User: How does a binder grip a site that mixes acidic and polar loops with greasy strands? The target is a LIM zinc-binding domain-containing protein from Nitrospirota, possibly just one domain of it, and the binder is a nanobody.

Target: MKSCYFCQETEELEDWVHPETGLRLFFCGDCFRTIVGVCAECGNILSRLDPIGVNEEGKRICYKCSAAHDMAEDDI

Starting nanobody: EVQLVESGGGLVQAGESLRLSCAASGSISGIRLMGWYRQPPGKQREGVAAINKHGHRLYAESVKGRFAISKANAKNTVYLQMNSLRPEDTAVYYCKVFLKDGDYWGQGTQVTVSS

Modelled complex:
Amino acid sequence: MKSCYFCQETEELEDWVHPETGLRLFFCGDCFRTIVGVCAECGNILSRLDPIGVNEEGKRICYKCSAAHDMAEDDI
Amino acid sequence: EVQLVESGGGLVQAGESLRLSCAASGSISGIRLMGWYRQPPGKQREGVAAINKHGHRLYAESVKGRFAISKANAKNTVYLQMNSLRPEDTAVYYCKVFLKDGDYWGQGTQVTVSS
């Protein structure tokens, strides 16, 4: 049974194709409207409701990838 | 230069299982994603499953619950466990690796599921 990738809702789903992998995913209308792209460094789906970072090339990255950059810089 | 070595394909009967492996070697600059794709006879290539460097997994709806993607980071290897195989899973299966400096495809391995 199809379910929303983010919240597991099963009704009135929108389909969305991941721009890098080509995989078709499904989202309820509310979650679908939050999608802003994918992480440039790991491909995670980015929601405007979550923290979003920017890498040195100016591309959006997910919180996990952003945190990894901060940890590496602190190791200097 | 990156080389991908796929293995594990073959001929099986419906309901049986196979495990595909894909090992990446060479100048590995950092793997962002690894994935499996398939091209059924006479059809376009389609995505099957992907796993990113954080372990987050994506599946095509047609294989969800039957296939499982995994990886061994120390070996730069991705696996696809294919359970409850059906004749419509018959395809050439390709691995793809997404690096910081580019994307690379494997040569493909044939999976044939007979009824």
């Amino acid at each position: 049974m199809k379910s929303c990738y983010f919240c597991q809702e099963t009704e009135e789903l929108e389909d969305w194709v991941h721009p890098e992998t080509g995989l078709r995913l499904f989202f309820c209308g509310d979650c679908f409207r939050t999608i802003v792209g994918v992480c440039a460094e790991c491909g995670n789906i980015l929601s405007r409701l979550d923290p979003i970072g920017v890498n040195e090339e100016g591309k959006r990255i997910c919180y996990k990838c952003s945190a990894a950059h901060d940890m590496a810089e602190d190791d200097i | 230069e990156v080389q991908l070595v796929e293995s594990g394909g073959g001929l099986v009967q419906a309901g049986e299982s196979l495990r595909l492996s894909c090992a990446a070697s060479g100048s590995i600059s950092g793997i962002r994603l690894m994935g499996w794709y398939r091209q059924p006879p006479g059809k376009q290539r389609e995505g099957v499953a992907a796993i990113n460097k954080h372990g987050h997994r994506l599946y095509a709806e047609s294989v969800k619950g039957r296939f499982a993607i995994s990886k061994a980071n120390a070996k730069n290897t991705v696996y696809l466990q294919m359970n409850s195989l059906r004749p419509e899973d018959t395809a050439v299966y390709y691995c793809k690796v997404f690096l910081k400096d580019g994307d690379y495809w494997g040569q493909g391995t044939q999976v044939t599921v007979s009824s």

Model: It has to pair the polar groups while covering the nonpolar ones. The target offers acidic E20 and E41, loop residues Y5, T21 and C42, and strands bearing H18, L23, L25 and N44. All structures and binding changes here are computed, not measured.

Numbering runs sequentially along each chain, with no antibody scheme. Replacements are always in the binder, and the residues they touch belong to the target. Each candidate is compared with the parent sequence, the best design so far.

User: Binder L33 rests on T21 and C42, K53 on C42, and F98 on E20 and T21. Would L33->P/K53->R/F98->P change binding?

Model: Yes, it is predicted to bind far more weakly, and no reliable complex emerges. The prolines may distort CDR1 and CDR3, since they restrict the backbone and lack its NH donor.

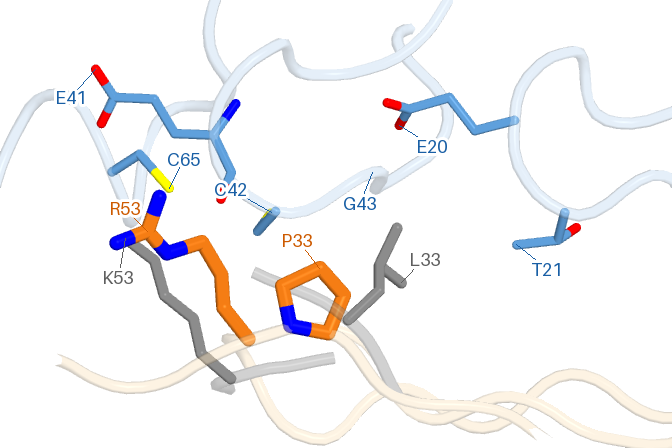
K53->R and L33->P overlaid on the parent's pose near target T21, E41 and C42, with old side chains gray, new ones orange and target residues blue. The close-ups each come from a single predicted structure, whose polar contacts are dashed; the text goes by what most predictions agree on, which may be fewer bonds.

User: In CDR2, R57 grazes Y5, while L58 lies against Y5, L23 and L25. Is R57->T/L58->I a tighter or looser binder?

Model: Much tighter, by prediction, and it becomes the parent sequence. The T57 backbone hydrogen-bonds to Y5 and I58 additionally reaches H18, although binder N52 loses its hydrogen bond to N44. Two beta-branched residues may steady an extended backbone against this patch, but neither can be credited alone.

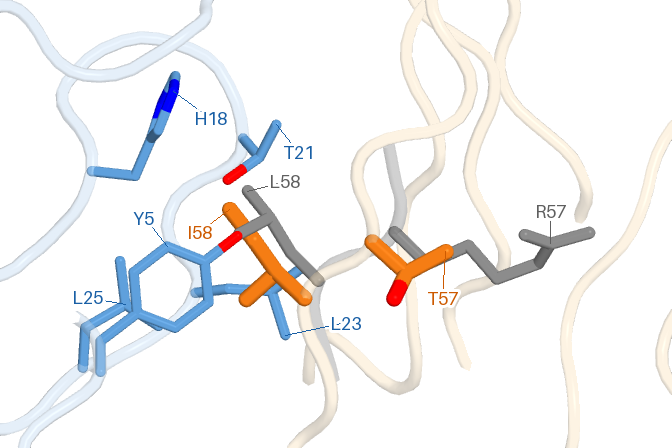
L58->I and R57->T beside target Y5, H18, L23 and L25.

User: K53 touches C42, and F98 touches E20 and T21. Does K53->I/F98->W weaken binding?

Model: No, predicted binding is stronger, and both replacements carry forward. I53 stays on C42 and W98 packs only on T21, which binder L33 and A50 no longer pack against. The contacts don't readily explain the gain.

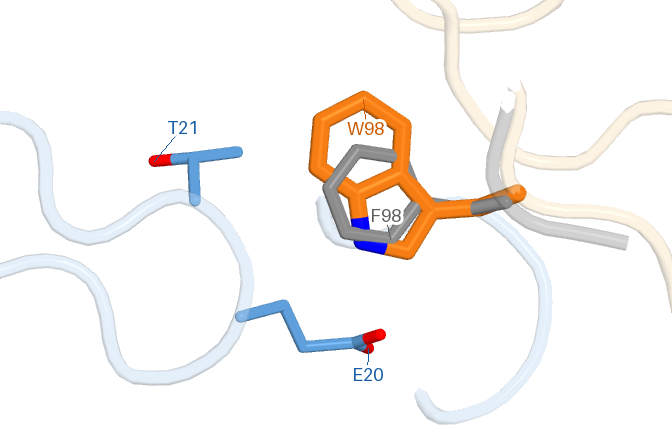
F98->W beside target E20 and T21.

User: L33 now sits on C42, and A50 just brushes T21 and L23. How does binding shift, if at all, with L33->E/A50->R?

Model: It shifts sharply downward in the prediction, with no dependable pose. Both replacements put charge against uncharged surface, where shedding water is probably costly.

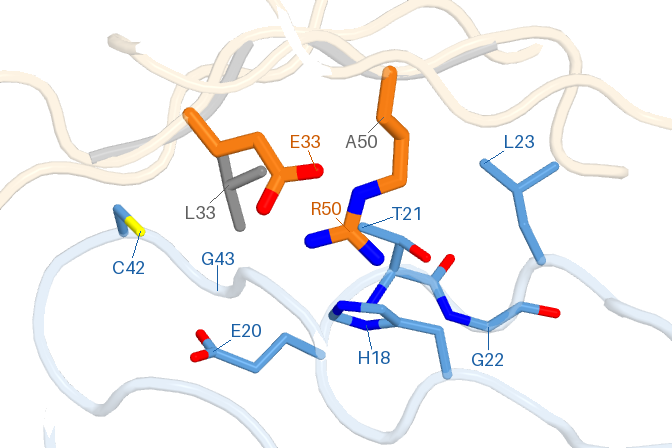
A50->R and L33->E overlaid on the parent's pose near target T21, L23 and C42.

User: N52 packs on C42 and hydrogen-bonds to its backbone, T57 bonds to Y5, and I58 covers Y5, H18, L23 and L25. Does N52->H/T57->D/I58->L hold on as well?

Model: No, it is expected to hold far less well, and its placement is uncertain. Histidine may not fit where the small amide does, or aspartate may unsettle the backbone beside Y5.

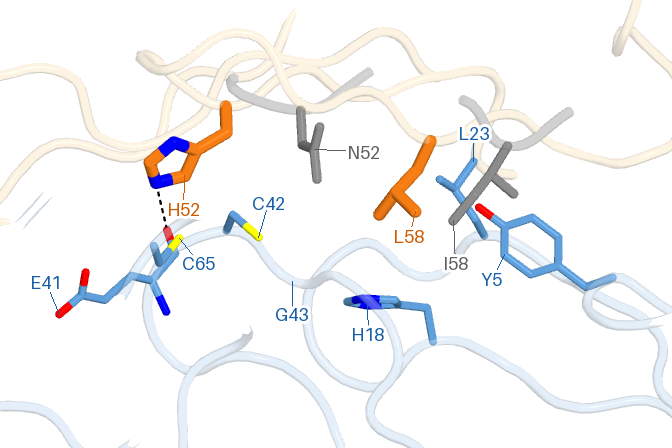
I58->L and N52->H near target Y5, H18, L23 and C42.

User: T57 has that backbone bond to Y5, and W98 leans on T21. Would T57->I/W98->L be a gain or a loss?

Model: A large predicted loss. I57 keeps the bond, L98 moves to E20, and binder L33, Y37 and A50 pack on T21. Those added contacts don't explain the drop, though the tryptophan ring or threonine hydroxyl may be missed.

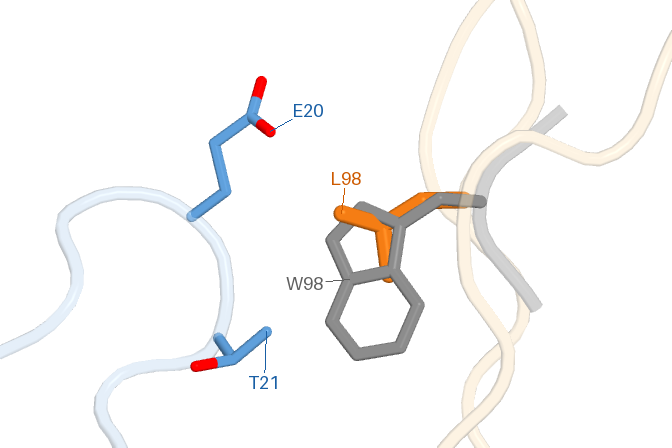
W98->L beside target E20 and T21.

User: A50 is barely in contact with T21 and L23, while I58 fills the patch around Y5 and L25. Would A50->W/I58->F make any difference?

Model: Yes, modelled binding is much weaker, without a convincing complex. Two aromatic rings probably overcrowd the space near L23.

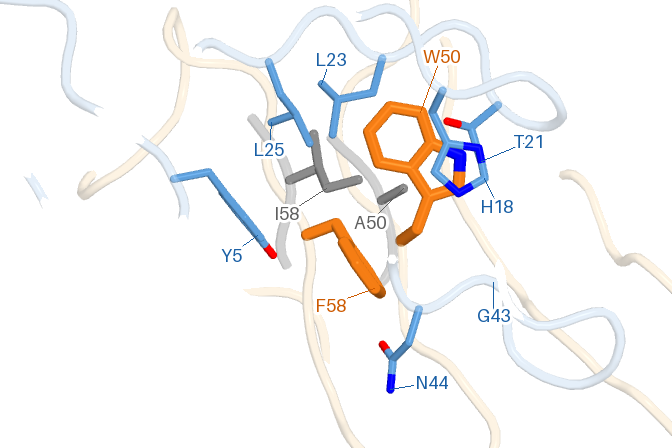
I58->F and A50->W near target Y5, T21, L23 and L25.

User: R32 forms a salt bridge with E20, hydrogen-bonds to the A40 and E41 backbones, and packs on E41. Y59 skims L23 and R24. Is R32->Y/Y59->G tighter or looser?

Model: Far looser, as computed. Y32 packs on E41 and C42 without those polar bonds, and G59 hardly meets L23 and L25. Binder I58 gains contact with T21 and the binder's K64 bonds to S3, but these apparently cannot compensate. Arginine's positive charge and multiple donors seem well matched to this acidic edge.

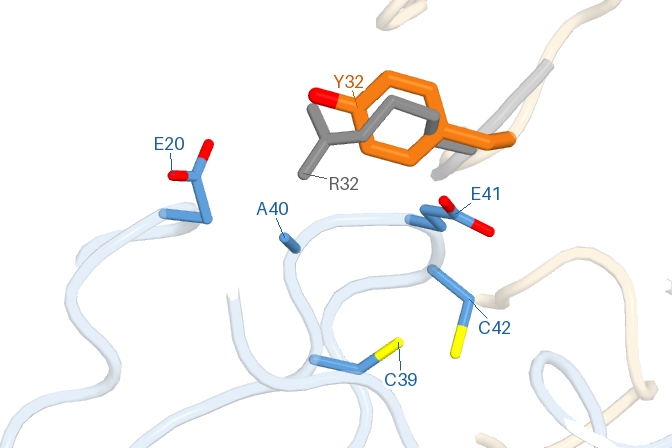
R32->Y near target E20, A40, E41 and C42.

User: T57 bonds to Y5, and I58 spans Y5, H18, L23 and L25. Does T57->S/I58->V make a weaker binder?

Model: Yes, a much weaker one in the model. S57 only grazes Y5, V58 misses H18, and binder H56 stops packing on N44. Each replacement removes just one carbon, which suggests a close fit here.

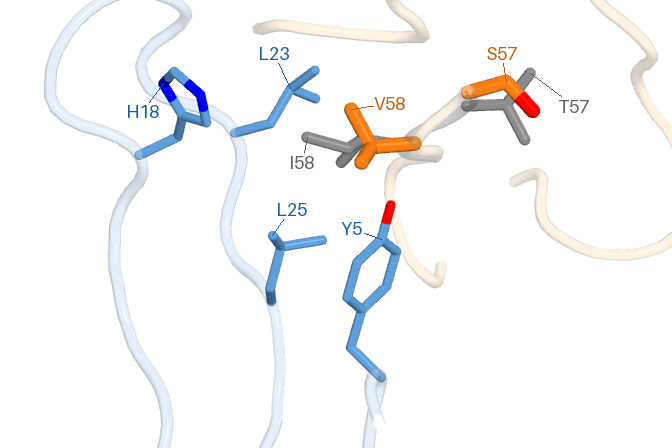
I58->V and T57->S beside target Y5, H18, L23 and L25.

User: N52 bonds to the C42 backbone, and Y59 lightly touches L23 and R24. Which way does N52->D/Y59->W move binding?

Model: Steeply downward, by prediction. D52 still touches C42 but loses the bond, W59 remains peripheral, and binder I58 comes off Y5. Aspartate lacks asparagine's side-chain donor, so it probably cannot satisfy the backbone carbonyl.

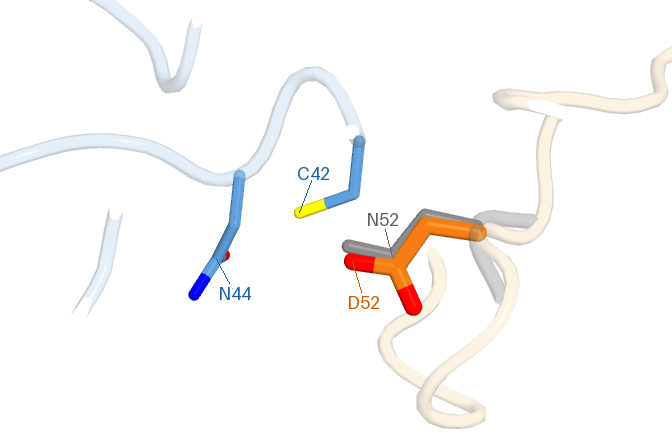
N52->D beside target C42 and N44.

User: R32 ties together E20, A40 and E41, while H54 lies on C42 and the target's helical K64 and C65. Does R32->H/H54->M keep its grip?

Model: No, its predicted grip is far poorer, and no trustworthy pose appears. Histidine is shorter than arginine and mostly neutral, so it is unlikely to bridge to E20. Methionine's part is unclear.

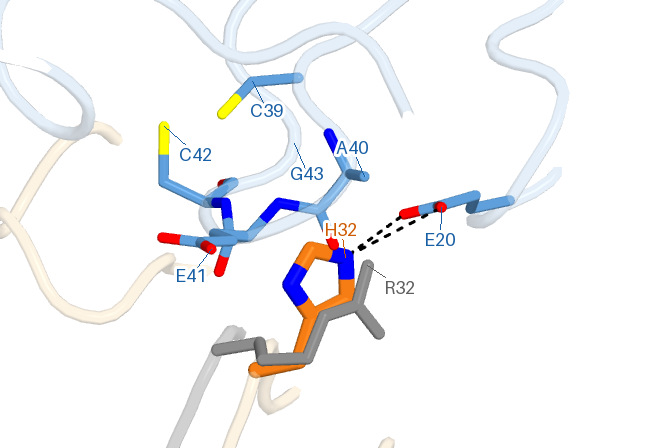
R32->H near target E20, A40 and E41.

User: L33 touches C42, H56 packs on and hydrogen-bonds to N44, and D101 has no lasting target contact. Is L33->I/H56->S/D101->S a gain or a loss?

Model: A predicted gain, making this the parent sequence. I33 reaches both T21 and C42, S56 keeps the N44 bond, and binder N52 regains its own. Serine may leave room for both to engage N44. S101 stays off the target, though removing a negative charge could help with an acidic partner. The three effects cannot be separated.

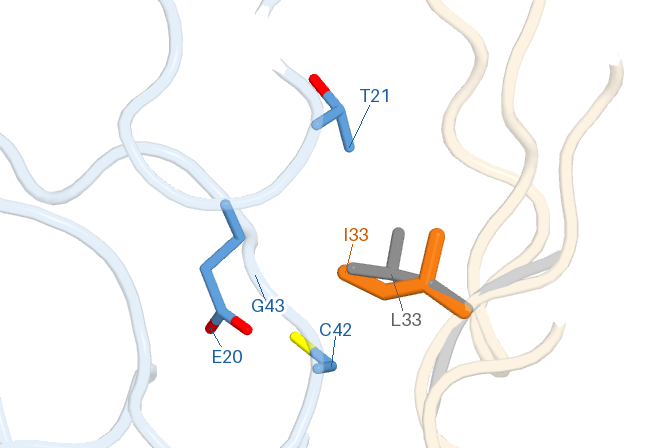
L33->I beside target T21 and C42.

User: R32 holds E20, A40 and E41, S56 bonds to N44, and Y59 brushes R24. Would R32->F/S56->T/Y59->W bind any differently?

Model: Yes, far more weakly, according to the model. F32 merely packs on E41 and C42, T56 retains its bond, and W59 has no stable contact. New hydrogen bonds join binder K64 to S3 and binder W98 to the E20 backbone, but the missing arginine probably outweighs them.

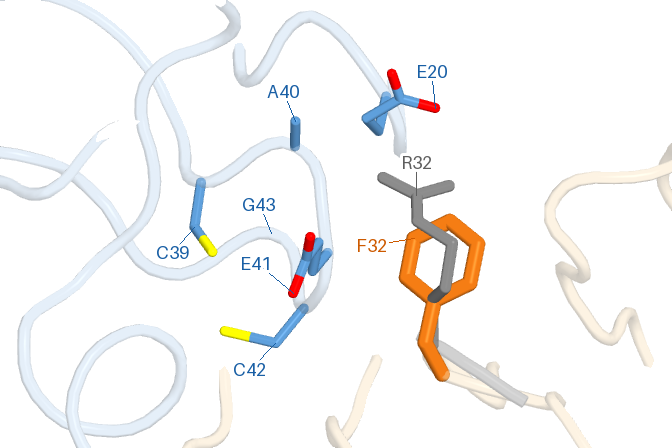
R32->F near target E20, A40, E41 and C42.

User: N52 bonds to C42 and N44, I58 covers the Y5 patch, and W98 rests on T21. Is N52->M/I58->S/W98->N tighter or looser?

Model: Much looser, in the prediction. M52 trades its bonds for packing on H18 and G43, S58 scarcely reaches the patch, and N98 grazes E20. Binder I33 leaves C42 and picks up E20, while Y37 and A50 pack on T21. The likely trouble is reversed chemistry, with a greasy group facing polar partners and polar groups replacing nonpolar cover.

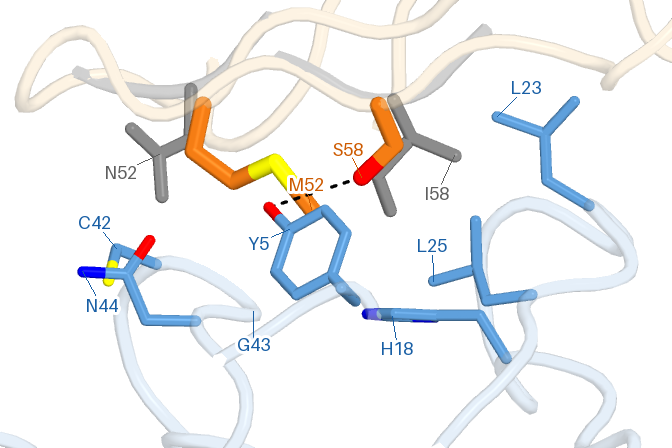
N52->M and I58->S near target Y5, H18, L23, C42 and N44.

User: I53 sits on C42, S56 bonds to N44, and I58 contacts Y5, H18, L23 and L25. Does I53->K/S56->F/I58->L weaken binding?

Model: No, predicted binding is about equivalent, so the parent sequence stays. K53 and L58 keep the same partners, and F56 packs on N44 and the target's K64, perhaps offsetting the loss of both hydrogen bonds to N44. Leucine can evidently serve at 58, so the earlier R57->T/L58->I gain may owe much to threonine.

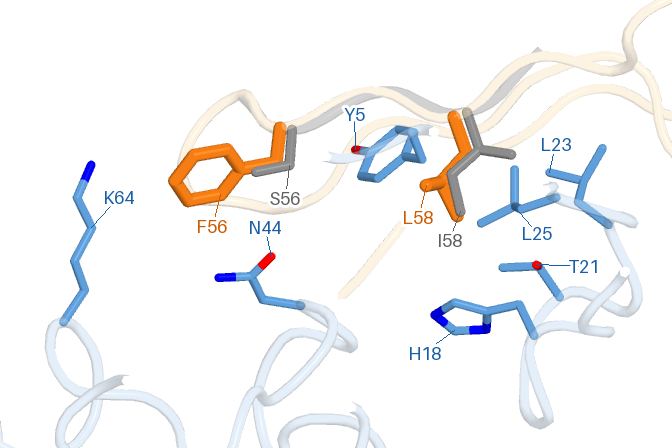
I58->L and S56->F near target Y5, H18, L23, L25, N44 and K64.

User: From those same parent contacts, how does binding shift with I53->N/S56->Q/I58->V?

Model: The computed shift is strongly downward. N53 barely meets E41 and C42, Q56 packs on and bonds to N44 while binder N52 loses that bond, and V58 again misses H18. Thinner nonpolar cover at 53 and 58 is a plausible cause.

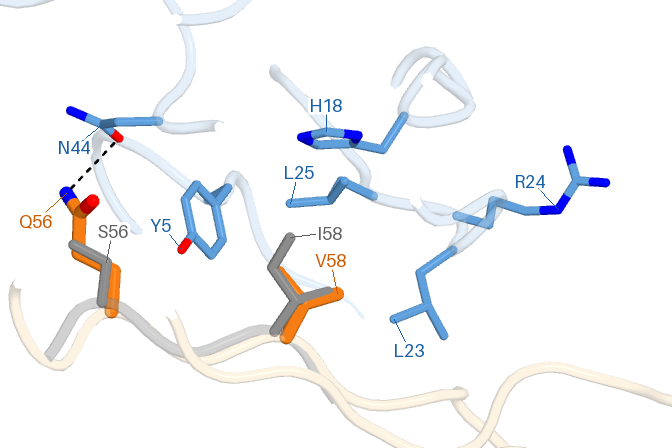
I58->V and S56->Q near target Y5, H18, L23, L25 and N44.

User: I58 covers Y5, H18, L23 and L25, and Y59 skims R24. Does I58->T/Y59->R hold on as well?

Model: No, it is predicted to hold much less well. T58 keeps only Y5 and L25, R59 brushes L25, and binder K64 bonds to S3. Threonine is probably too small and polar for this patch, though losing Y59 may also matter.

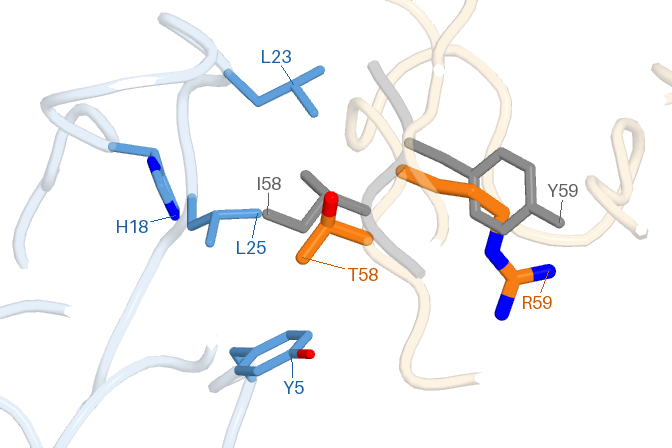
I58->T and Y59->R beside target Y5, H18, L23 and L25.

User: Which design is best overall?

Model: The one carrying L33->I/K53->I/H56->S/R57->T/L58->I/F98->W/D101->S. It is predicted to bind far better than the starting nanobody, with a confidently modelled interface.

Its sequence: EVQLVESGGGLVQAGESLRLSCAASGSISGIRIMGWYRQPPGKQREGVAAINIHGSTIYAESVKGRFAISKANAKNTVYLQMNSLRPEDTAVYYCKVWLKSGDYWGQGTQVTVSS

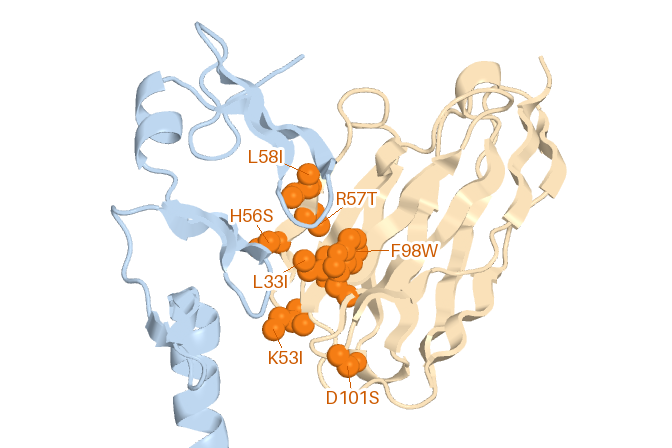
The whole final complex, with the target pale blue, the binder pale orange and side chains that differ from the start as orange spheres.

User: What does this target want from a binder?

Model: The predictions favor arginine at binder 32 for the target's E20 and nearby backbone, asparagine at 52 for C42 and N44, and isoleucine or leucine at 58 over Y5, H18, L23 and L25. They also favor threonine at 57 beside Y5, with isoleucine at 33 and tryptophan at 98 around T21. Positions 53 and 56 seem more flexible, accepting isoleucine and serine or, in one combination, lysine and phenylalanine. Binder Y37, H54 and E61 supply further contacts, with T21, the target's helix, and K2 and F26 respectively.

Because replacements come in groups, these preferences are inferences. The predictions argue against rings at 32, proline or charge at 33, proline or smaller residues at 98, bulk at 50, and small, polar or aromatic residues at 58. They also favor keeping Y59, since every candidate that replaces it fares much worse despite its slight contact.